Target, an ankyrin repeat domain-containing protein from Bacillaceae: MDYLKLLRAENVSGLDEYLETHDVNEEINEQSLLYWAVYENNFAFTQRLIHHGVNINKKDKLGRTALHIACYFGFYDIAELLLQHHAIADDTCFERASKGWDGHYQSEVIDLLREYVQ

Starting minibinder, 67 residues: MSESEEREKFKEEAKGILEIVREQKKELRELKKEMKKAGASKEAFDDWTHIMFKLSKAEFHLIFASN

Predicted starting complex, target first:
Amino acid sequence: MDYLKLLRAENVSGLDEYLETHDVNEEINEQSLLYWAVYENNFAFTQRLIHHGVNINKKDKLGRTALHIACYFGFYDIAELLLQHHAIADDTCFERASKGWDGHYQSEVIDLLREYVQ
Amino acid sequence: MSESEEREKFKEEAKGILEIVREQKKELRELKKEMKKAGASKEAFDDWTHIMFKLSKAEFHLIFASN
Repeated sequence: MDYLKLLRAENVSGLDEYLETHDVNEEINEQSLLYWAVYENNFAFTQRLIHHGVNINKKDKLGRTALHIACYFGFYDIAELLLQHHAIADDTCFERASKGWDGHYQSEVIDLLREYVQ
Repeated sequence: MSESEEREKFKEEAKGILEIVREQKKELRELKKEMKKAGASKEAFDDWTHIMFKLSKAEFHLIFASN
């Protein structure tokens, strides 16, 4: 069973089956399952991984968390979901949202982050 | 128009569409707040969620089409 094929097919029931025999915190191509779900802006997979107890604040080898990735791309609904489940809104989150994938300030994500910092 | 110029024009148009999608998602988030206040049905929230998921998939593809 291939996680990335399941992700791209948005096959949520296949994900539940996959996680019966795989660690929710495993890595594929040196990135977590959560990283891939967030990178592809897949809310359903992100939510299911959280439900299965994924380490929400796990850092990749570049020190990036899933929330950093969501902030960089301006994926508001993913960022909100992660924050609601205790993702850490740190200075890097604000930096990534301020100079996102296209170099522009992402005000809605910034406002969202402020709700969870203080 | 050269192939390079056509690609750049496509990227600019994809960015414009991305901003429209993000604006529509913003309006839908405001609608959800009003639905909560009004006590909307489970079916209404399920429809909202389905629409947001489809817009999120478009958002992802538009980001990479605009690169």

The target site has an aromatic patch (Tyr39, Phe73, Phe75, Trp101) flanked by acidic residues. Binder helix 1 offers basic side chains to target Asp77 and Glu108, while helix 2 covers the aromatics and reaches target Asn41 and Glu10. All structures and outcomes here are computed predictions, untested by experiment.

## Design 1: K57R+F60S

Binder Lys57 pairs with target Glu10, and binder Phe60 rests against target Tyr39 and Glu40. The binder bearing K57R+F60S is predicted to perform like the parent sequence, which stays. Arg57 bridges both glutamates, and Ser60 hydrogen-bonds to the Glu40 backbone, so polar gains may offset lost packing.

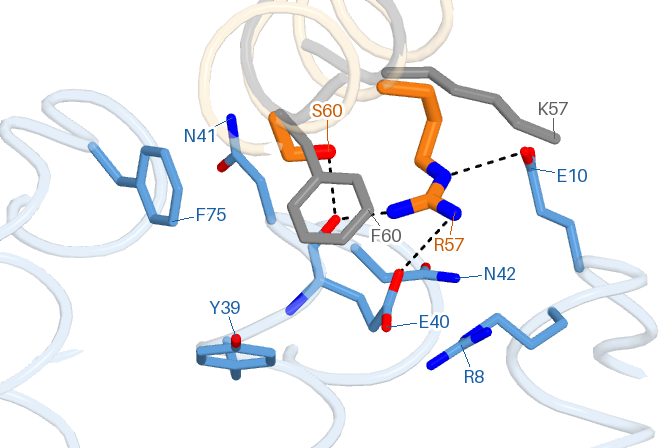
K57R+F60S, old side chains gray and new ones orange, with target residues including Glu10, Tyr39 and Glu40 in blue. The close-ups each come from a single predicted structure, whose polar contacts are dashed; some don't hold up in repeat predictions, and the text doesn't count them.

## Design 2: F64R

Binder Phe64 lies against target Tyr39 and Phe73. F64R versus the parent sequence: predicted better, and carried forward. Arg64 has no steady contact here, but binder Arg22 and Asn67 gain hydrogen bonds to target Gln106 and Trp101, respectively. Positive charge may suit the acidic surroundings.

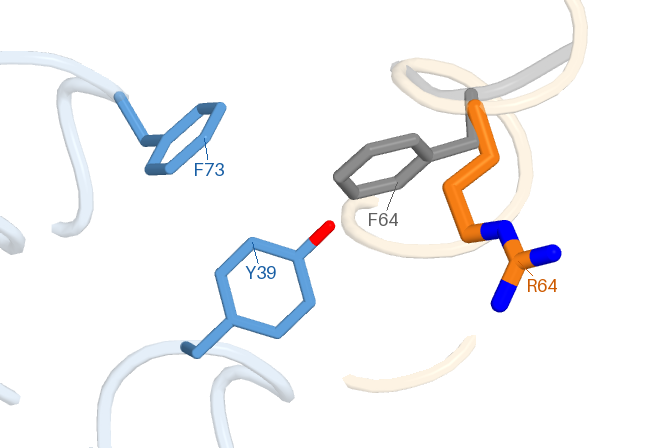
F64R with target Tyr39 and Phe73.

## Design 3: E59Q

The edit E59Q neutralizes a binder glutamate that hydrogen-bonds to target Asn41 and touches target Phe75. The predicted outcome is a large decline in binding, and the edit is dropped. No reliable pose emerges. The two side chains are similar in size, which suggests that the carboxylate matters.

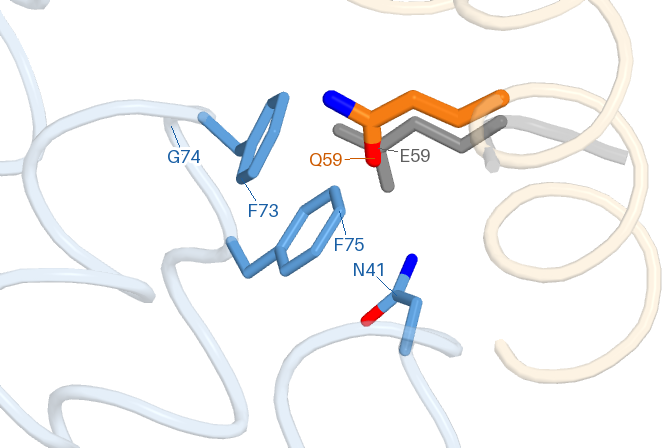
E59Q with target Asn41 and Phe75.

## Design 4: K15E

Binder Lys15 forms a salt bridge with target Asp102. Following K15E, the complex shows impaired predicted binding, so the parent sequence stays. Glu15 hydrogen-bonds to target His104 but sits close to Asp102, where repulsion probably outweighs that gain.

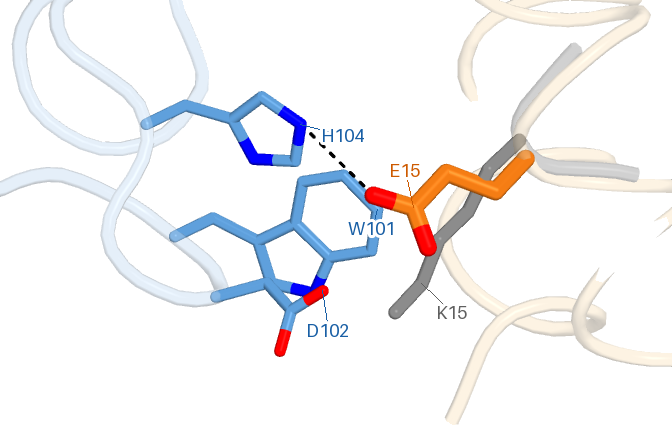
K15E with target Trp101, Asp102 and His104.

## Design 5: S56E

Binder Ser56 makes a backbone hydrogen bond to target Asn41. The binder bearing S56E is predicted to fall far below the parent sequence and is set aside. It cannot be placed with confidence; a longer, charged side chain may not fit this close to the target.

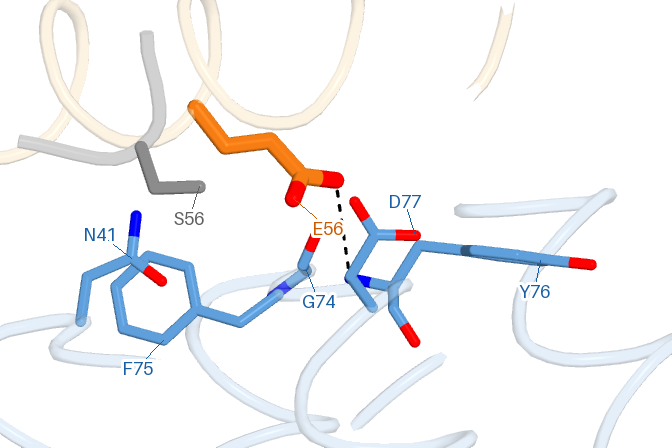
S56E with target Asn41, Phe75 and Asp77.

## Design 6: S41P+M52R+E59Q

In the binder, loop residue Ser41 has no steady contact, Met52 grazes target Asp77, and Glu59 bonds to target Asn41. S41P+M52R+E59Q versus the parent sequence: predicted far worse, and dropped. The pose is uncertain. E59Q alone could account for this, so the other edits cannot be judged.

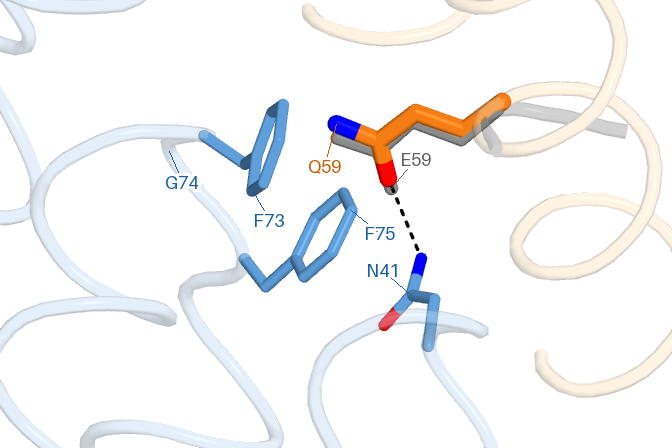
E59Q with target Asn41, Phe73 and Phe75.

## Design 7: I20V+E59Q

The edits I20V+E59Q alter binder Ile20, off the interface in helix 1, and again the partner of target Asn41. The expected outcome is a steep decline, and neither is kept. No dependable pose is found, with E59Q again the likely cause.

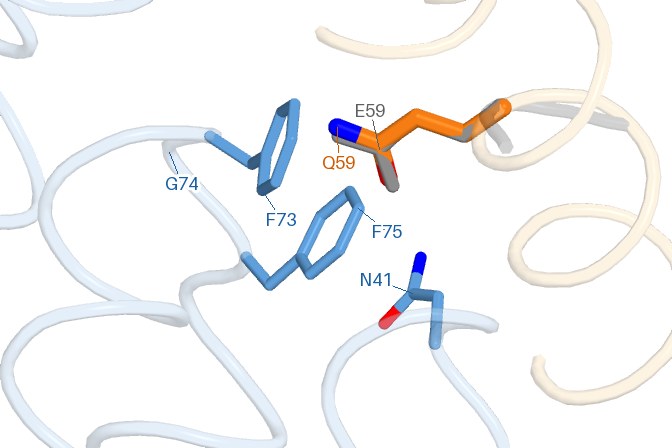
E59Q, overlaid on the earlier pose, with target Asn41 and Phe75.

## Design 8: K15L+R29S

Binder Lys15 pairs with target Asp102; binder Arg29 lies on target Tyr76 and bridges Asp77 and Glu108. Following K15L+R29S, modelled binding is greatly impaired, and both are discarded. The binder has no clear placement. Lost charge pairing is a plausible cause, though the edits are not separated.

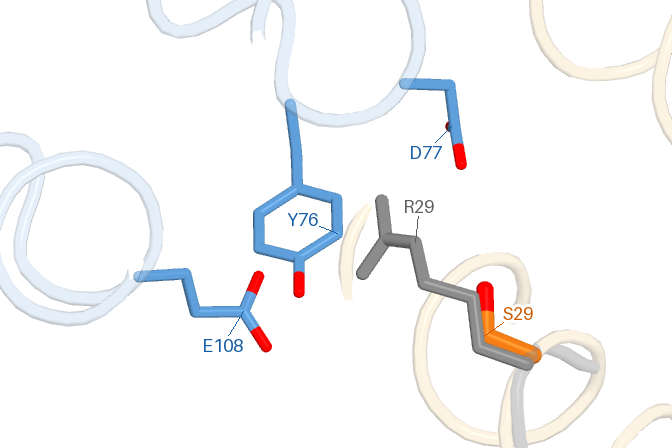
R29S, overlaid on the earlier pose, with target Tyr76, Asp77 and Glu108.

## Design 9: K9A

Binder Lys9, in helix 1, has no lasting target contact. The binder bearing K9A is predicted to roughly match the parent sequence, which stays. Ala9 makes no contact either, suggesting that this distant charge is dispensable.

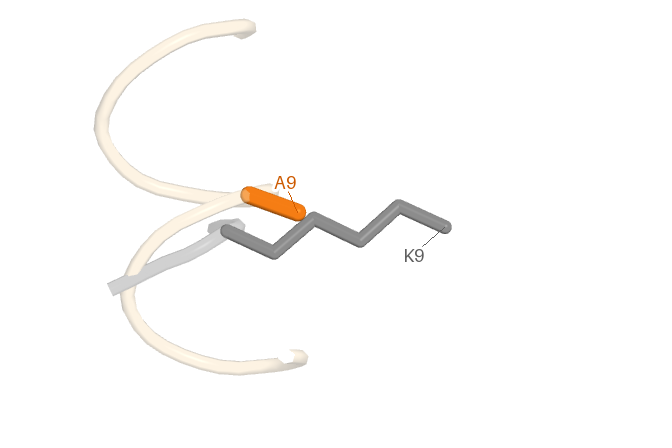
K9A, with no target residue near enough to draw.

## Design 10: K15S+F60M+I63M

Binder Lys15 meets target Asp102, binder Phe60 meets target Tyr39 and Glu40, and binder Ile63 nestles among target Phe73, Phe75 and Trp101. K15S+F60M+I63M versus the parent sequence: predicted far worse, and dropped. Without a trustworthy pose, the lost salt bridge and altered packing both remain possible causes.

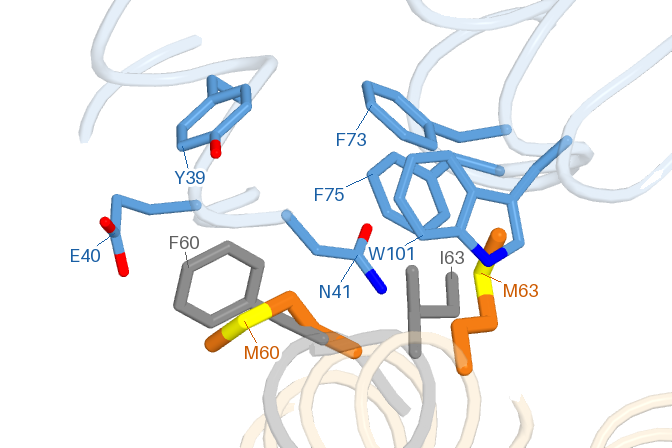
I63M and F60M with target Tyr39, Glu40, Phe73, Phe75 and Trp101.

## Design 11: R29P+I63L

The edits R29P+I63L replace the binder's bridge to target Asp77 and Glu108 and reshape its contact with the aromatic patch. The computed outcome is a large decline, so neither stays. The pose is unresolved. Proline removes a charge and may distort helix 1, while leucine may fit differently.

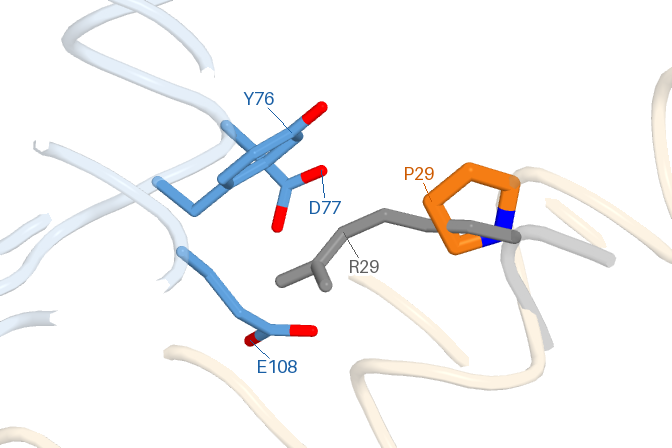
R29P, overlaid on the earlier pose, with target Tyr76, Asp77 and Glu108.

## Design 12: F60L+A65L+S66A

On binder helix 2, Phe60 touches target Tyr39 and Glu40, Ala65 has no steady partner, and Ser66 touches target Trp101. Following F60L+A65L+S66A, predicted binding improves, and all three join the parent sequence.

Leu60 keeps the Glu40 contact, Ala66 keeps Trp101, and Leu65 stays off the interface. Binder Lys15 trades target Asp102 for Trp101, and binder Phe53 shifts from target Phe43 to Glu10. Better helix formation or packing may contribute, but no edit is isolated.

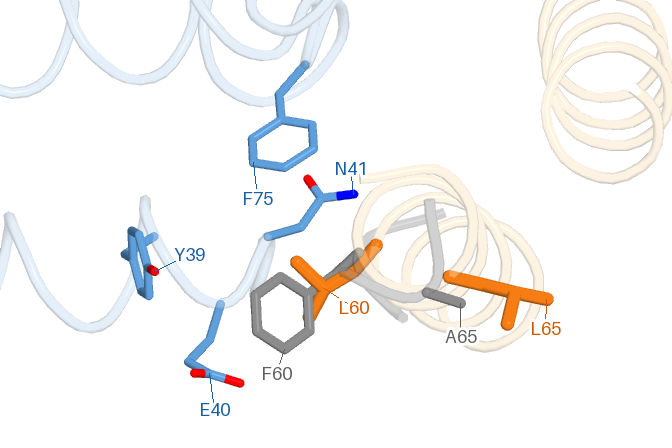
F60L and A65L with target Tyr39, Glu40, Asn41 and Phe75.

## Design 13: E59Q

Binder Glu59 still engages target Asn41 and Phe75. The binder bearing E59Q is predicted to underperform the new parent sequence and is not kept. Gln59 retains both contacts and bonds to the target Gly74 backbone, but binder Arg22 loses target Gly74 and Gln106, and binder Lys26 loses its bridge to target Glu108. Hydrogen bonding alone apparently cannot replace glutamate.

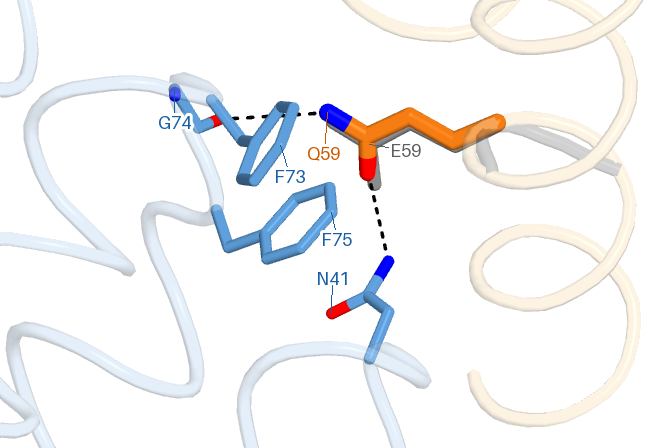
E59Q with target Asn41, Gly74 and Phe75.

## Design 14: I51A+L60F+I63G

In the binder, Ile51 has no steady contact, Leu60 touches target Glu40, and Ile63 sits on the aromatic patch. I51A+L60F+I63G versus the parent sequence: predicted far worse, and dropped. No convincing pose forms. Glycine probably strips packing and loosens helix 2, though the other edits may contribute.

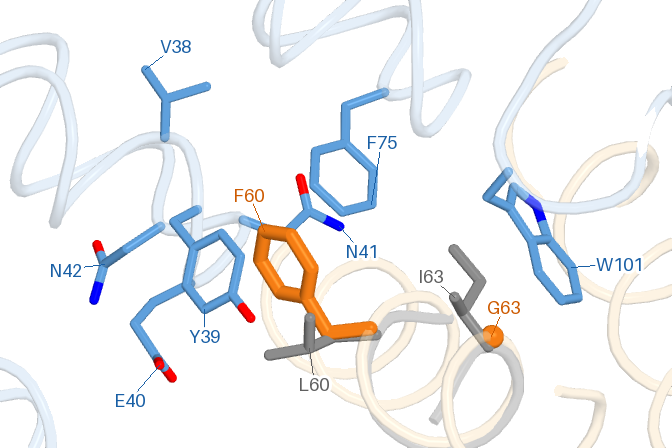
L60F and I63G, overlaid on the earlier pose, with target Tyr39, Glu40, Phe75 and Trp101.

## Design 15: R29Q+R64M

The edits R29Q+R64M remove binder Arg29, which bridges target Asp77 and Glu108, and binder Arg64, which now pairs with target Glu40. The predicted outcome is a large decline, and both arginines stay. The binder moves to another pose, with Gln29 bonded to the target Asp102 backbone and Met64 against target Glu30, Gln31, Lys61 and Leu62. The lost salt bridges may have set its orientation.

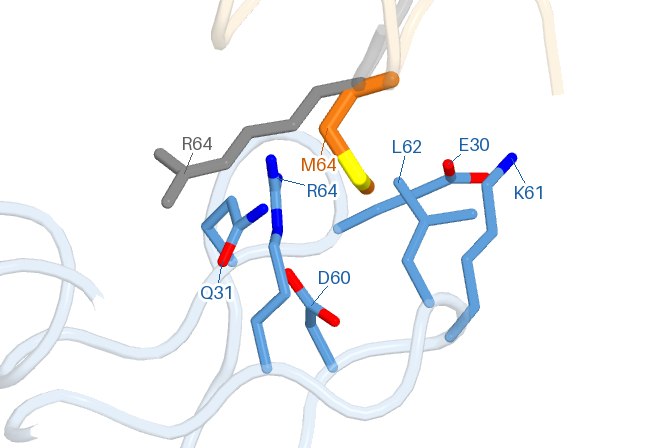
R64M, with the old binder overlaid on the new pose, near target Glu30, Gln31, Lys61 and Leu62.

## Design 16: N67M

The binder's terminal Asn67 only brushes target Trp101. Following N67M, the complex shows improved modelled binding, and the edit is carried forward. Met67 rests on Trp101, where a flexible nonpolar side chain likely covers the indole ring better.

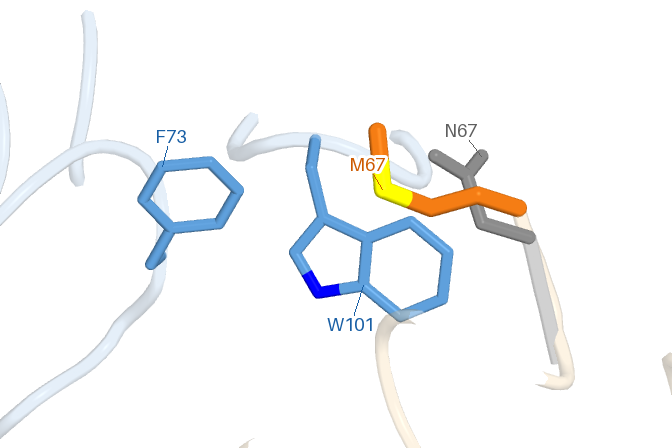
N67M with target Phe73 and Trp101.

## Design 17: M52R+H61N

On binder helix 2, Met52 scarcely reaches target Asp77, and His61 has no steady partner. The binder bearing M52R+H61N is predicted to outperform the parent sequence and replaces it. Arg52 lies against target Phe43, while Asn61 stays off the interface. The new contact and charge may help, but neither edit is tested alone.

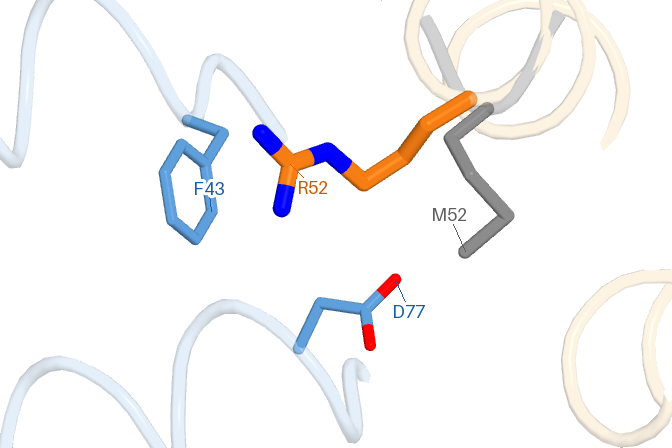
M52R with target Phe43 and Asp77.

## Design 18: K32M

Binder Lys32, in helix 1, has no persistent target contact. K32M versus the parent sequence: predicted worse, and dropped. Met32 has none either, and binder Lys57 switches from target Glu10 to Glu40. These contacts do not clearly explain the decline.

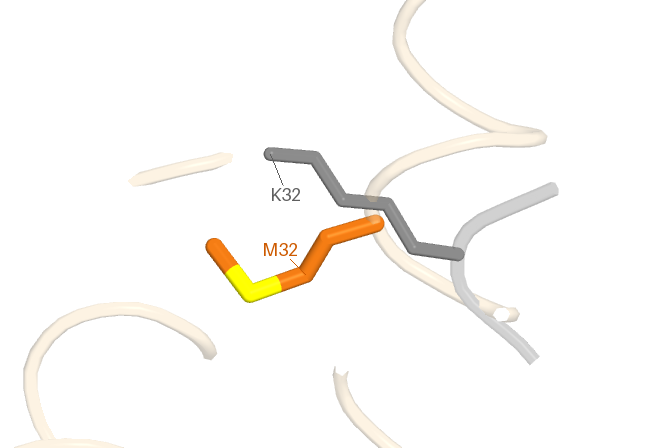
K32M, with no target residue near enough to draw.

## Design 19: R22S+F53Y+I63M

Binder Arg22 engages target Phe73, Gly74 and Gln106, binder Phe53 touches target Glu10, and binder Ile63 covers the aromatic patch. With R22S+F53Y+I63M, the predicted outcome is a large decline, so the parent sequence stays. Ser22 has no steady contact, whereas Tyr53 adds a hydrogen bond to Glu10 and Met63 keeps the aromatic partners. Losing Arg22 is the likeliest cause, though it is not isolated.

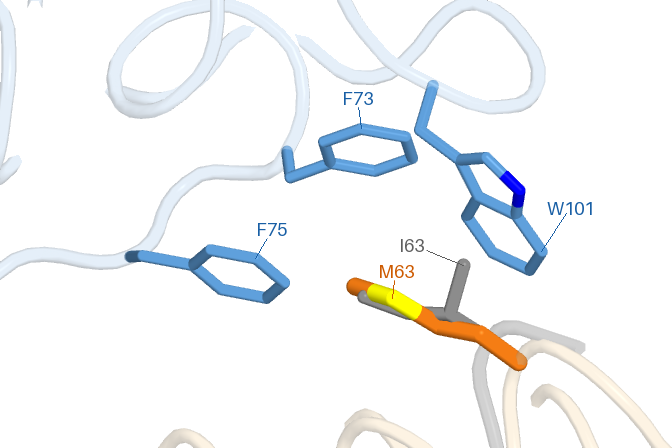
I63M with target Phe73, Phe75 and Trp101.

## What the predictions favor

Design 17 is the best overall. It carries M52R+F60L+H61N+R64 from the F64R edit, together with A65L+S66A+N67M, and is predicted to bind far better than the start, with a confidently modelled interface.

Final sequence: MSESEEREKFKEEAKGILEIVREQKKELRELKKEMKKAGASKEAFDDWTHIRFKLSKAELNLIRLAM

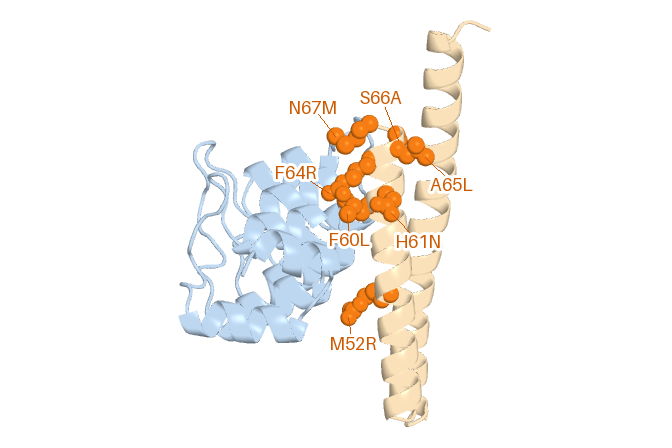
The final complex, target pale blue and binder pale orange, with side chains that differ from the start as orange spheres.

The predictions favor basic binder residues facing the target's acids: Lys25, Lys26 and Arg29 toward target Asp77 and Glu108, and Lys57 and Arg64 toward target Glu10 and Glu40. Binder Arg22 supplies hydrogen bonds to the target Phe73 backbone and Gln106. The notable acidic exception is binder Glu59 at target Asn41, consistently preferred over glutamine.

Nonpolar packing is favored on the aromatic patch, with binder Ile63 at its center and binder Leu18, Ala66 and Met67 around target Trp101. Binder Leu60 and Arg52 extend the packing, although their support comes only from combined edits.

The predictions disfavor glutamate at binder positions 15 and 56, and methionine at 32. Every design that replaces binder Arg22, Arg29 or Ile63 also fares far worse, always alongside other edits, so the cautious choice is to keep all three.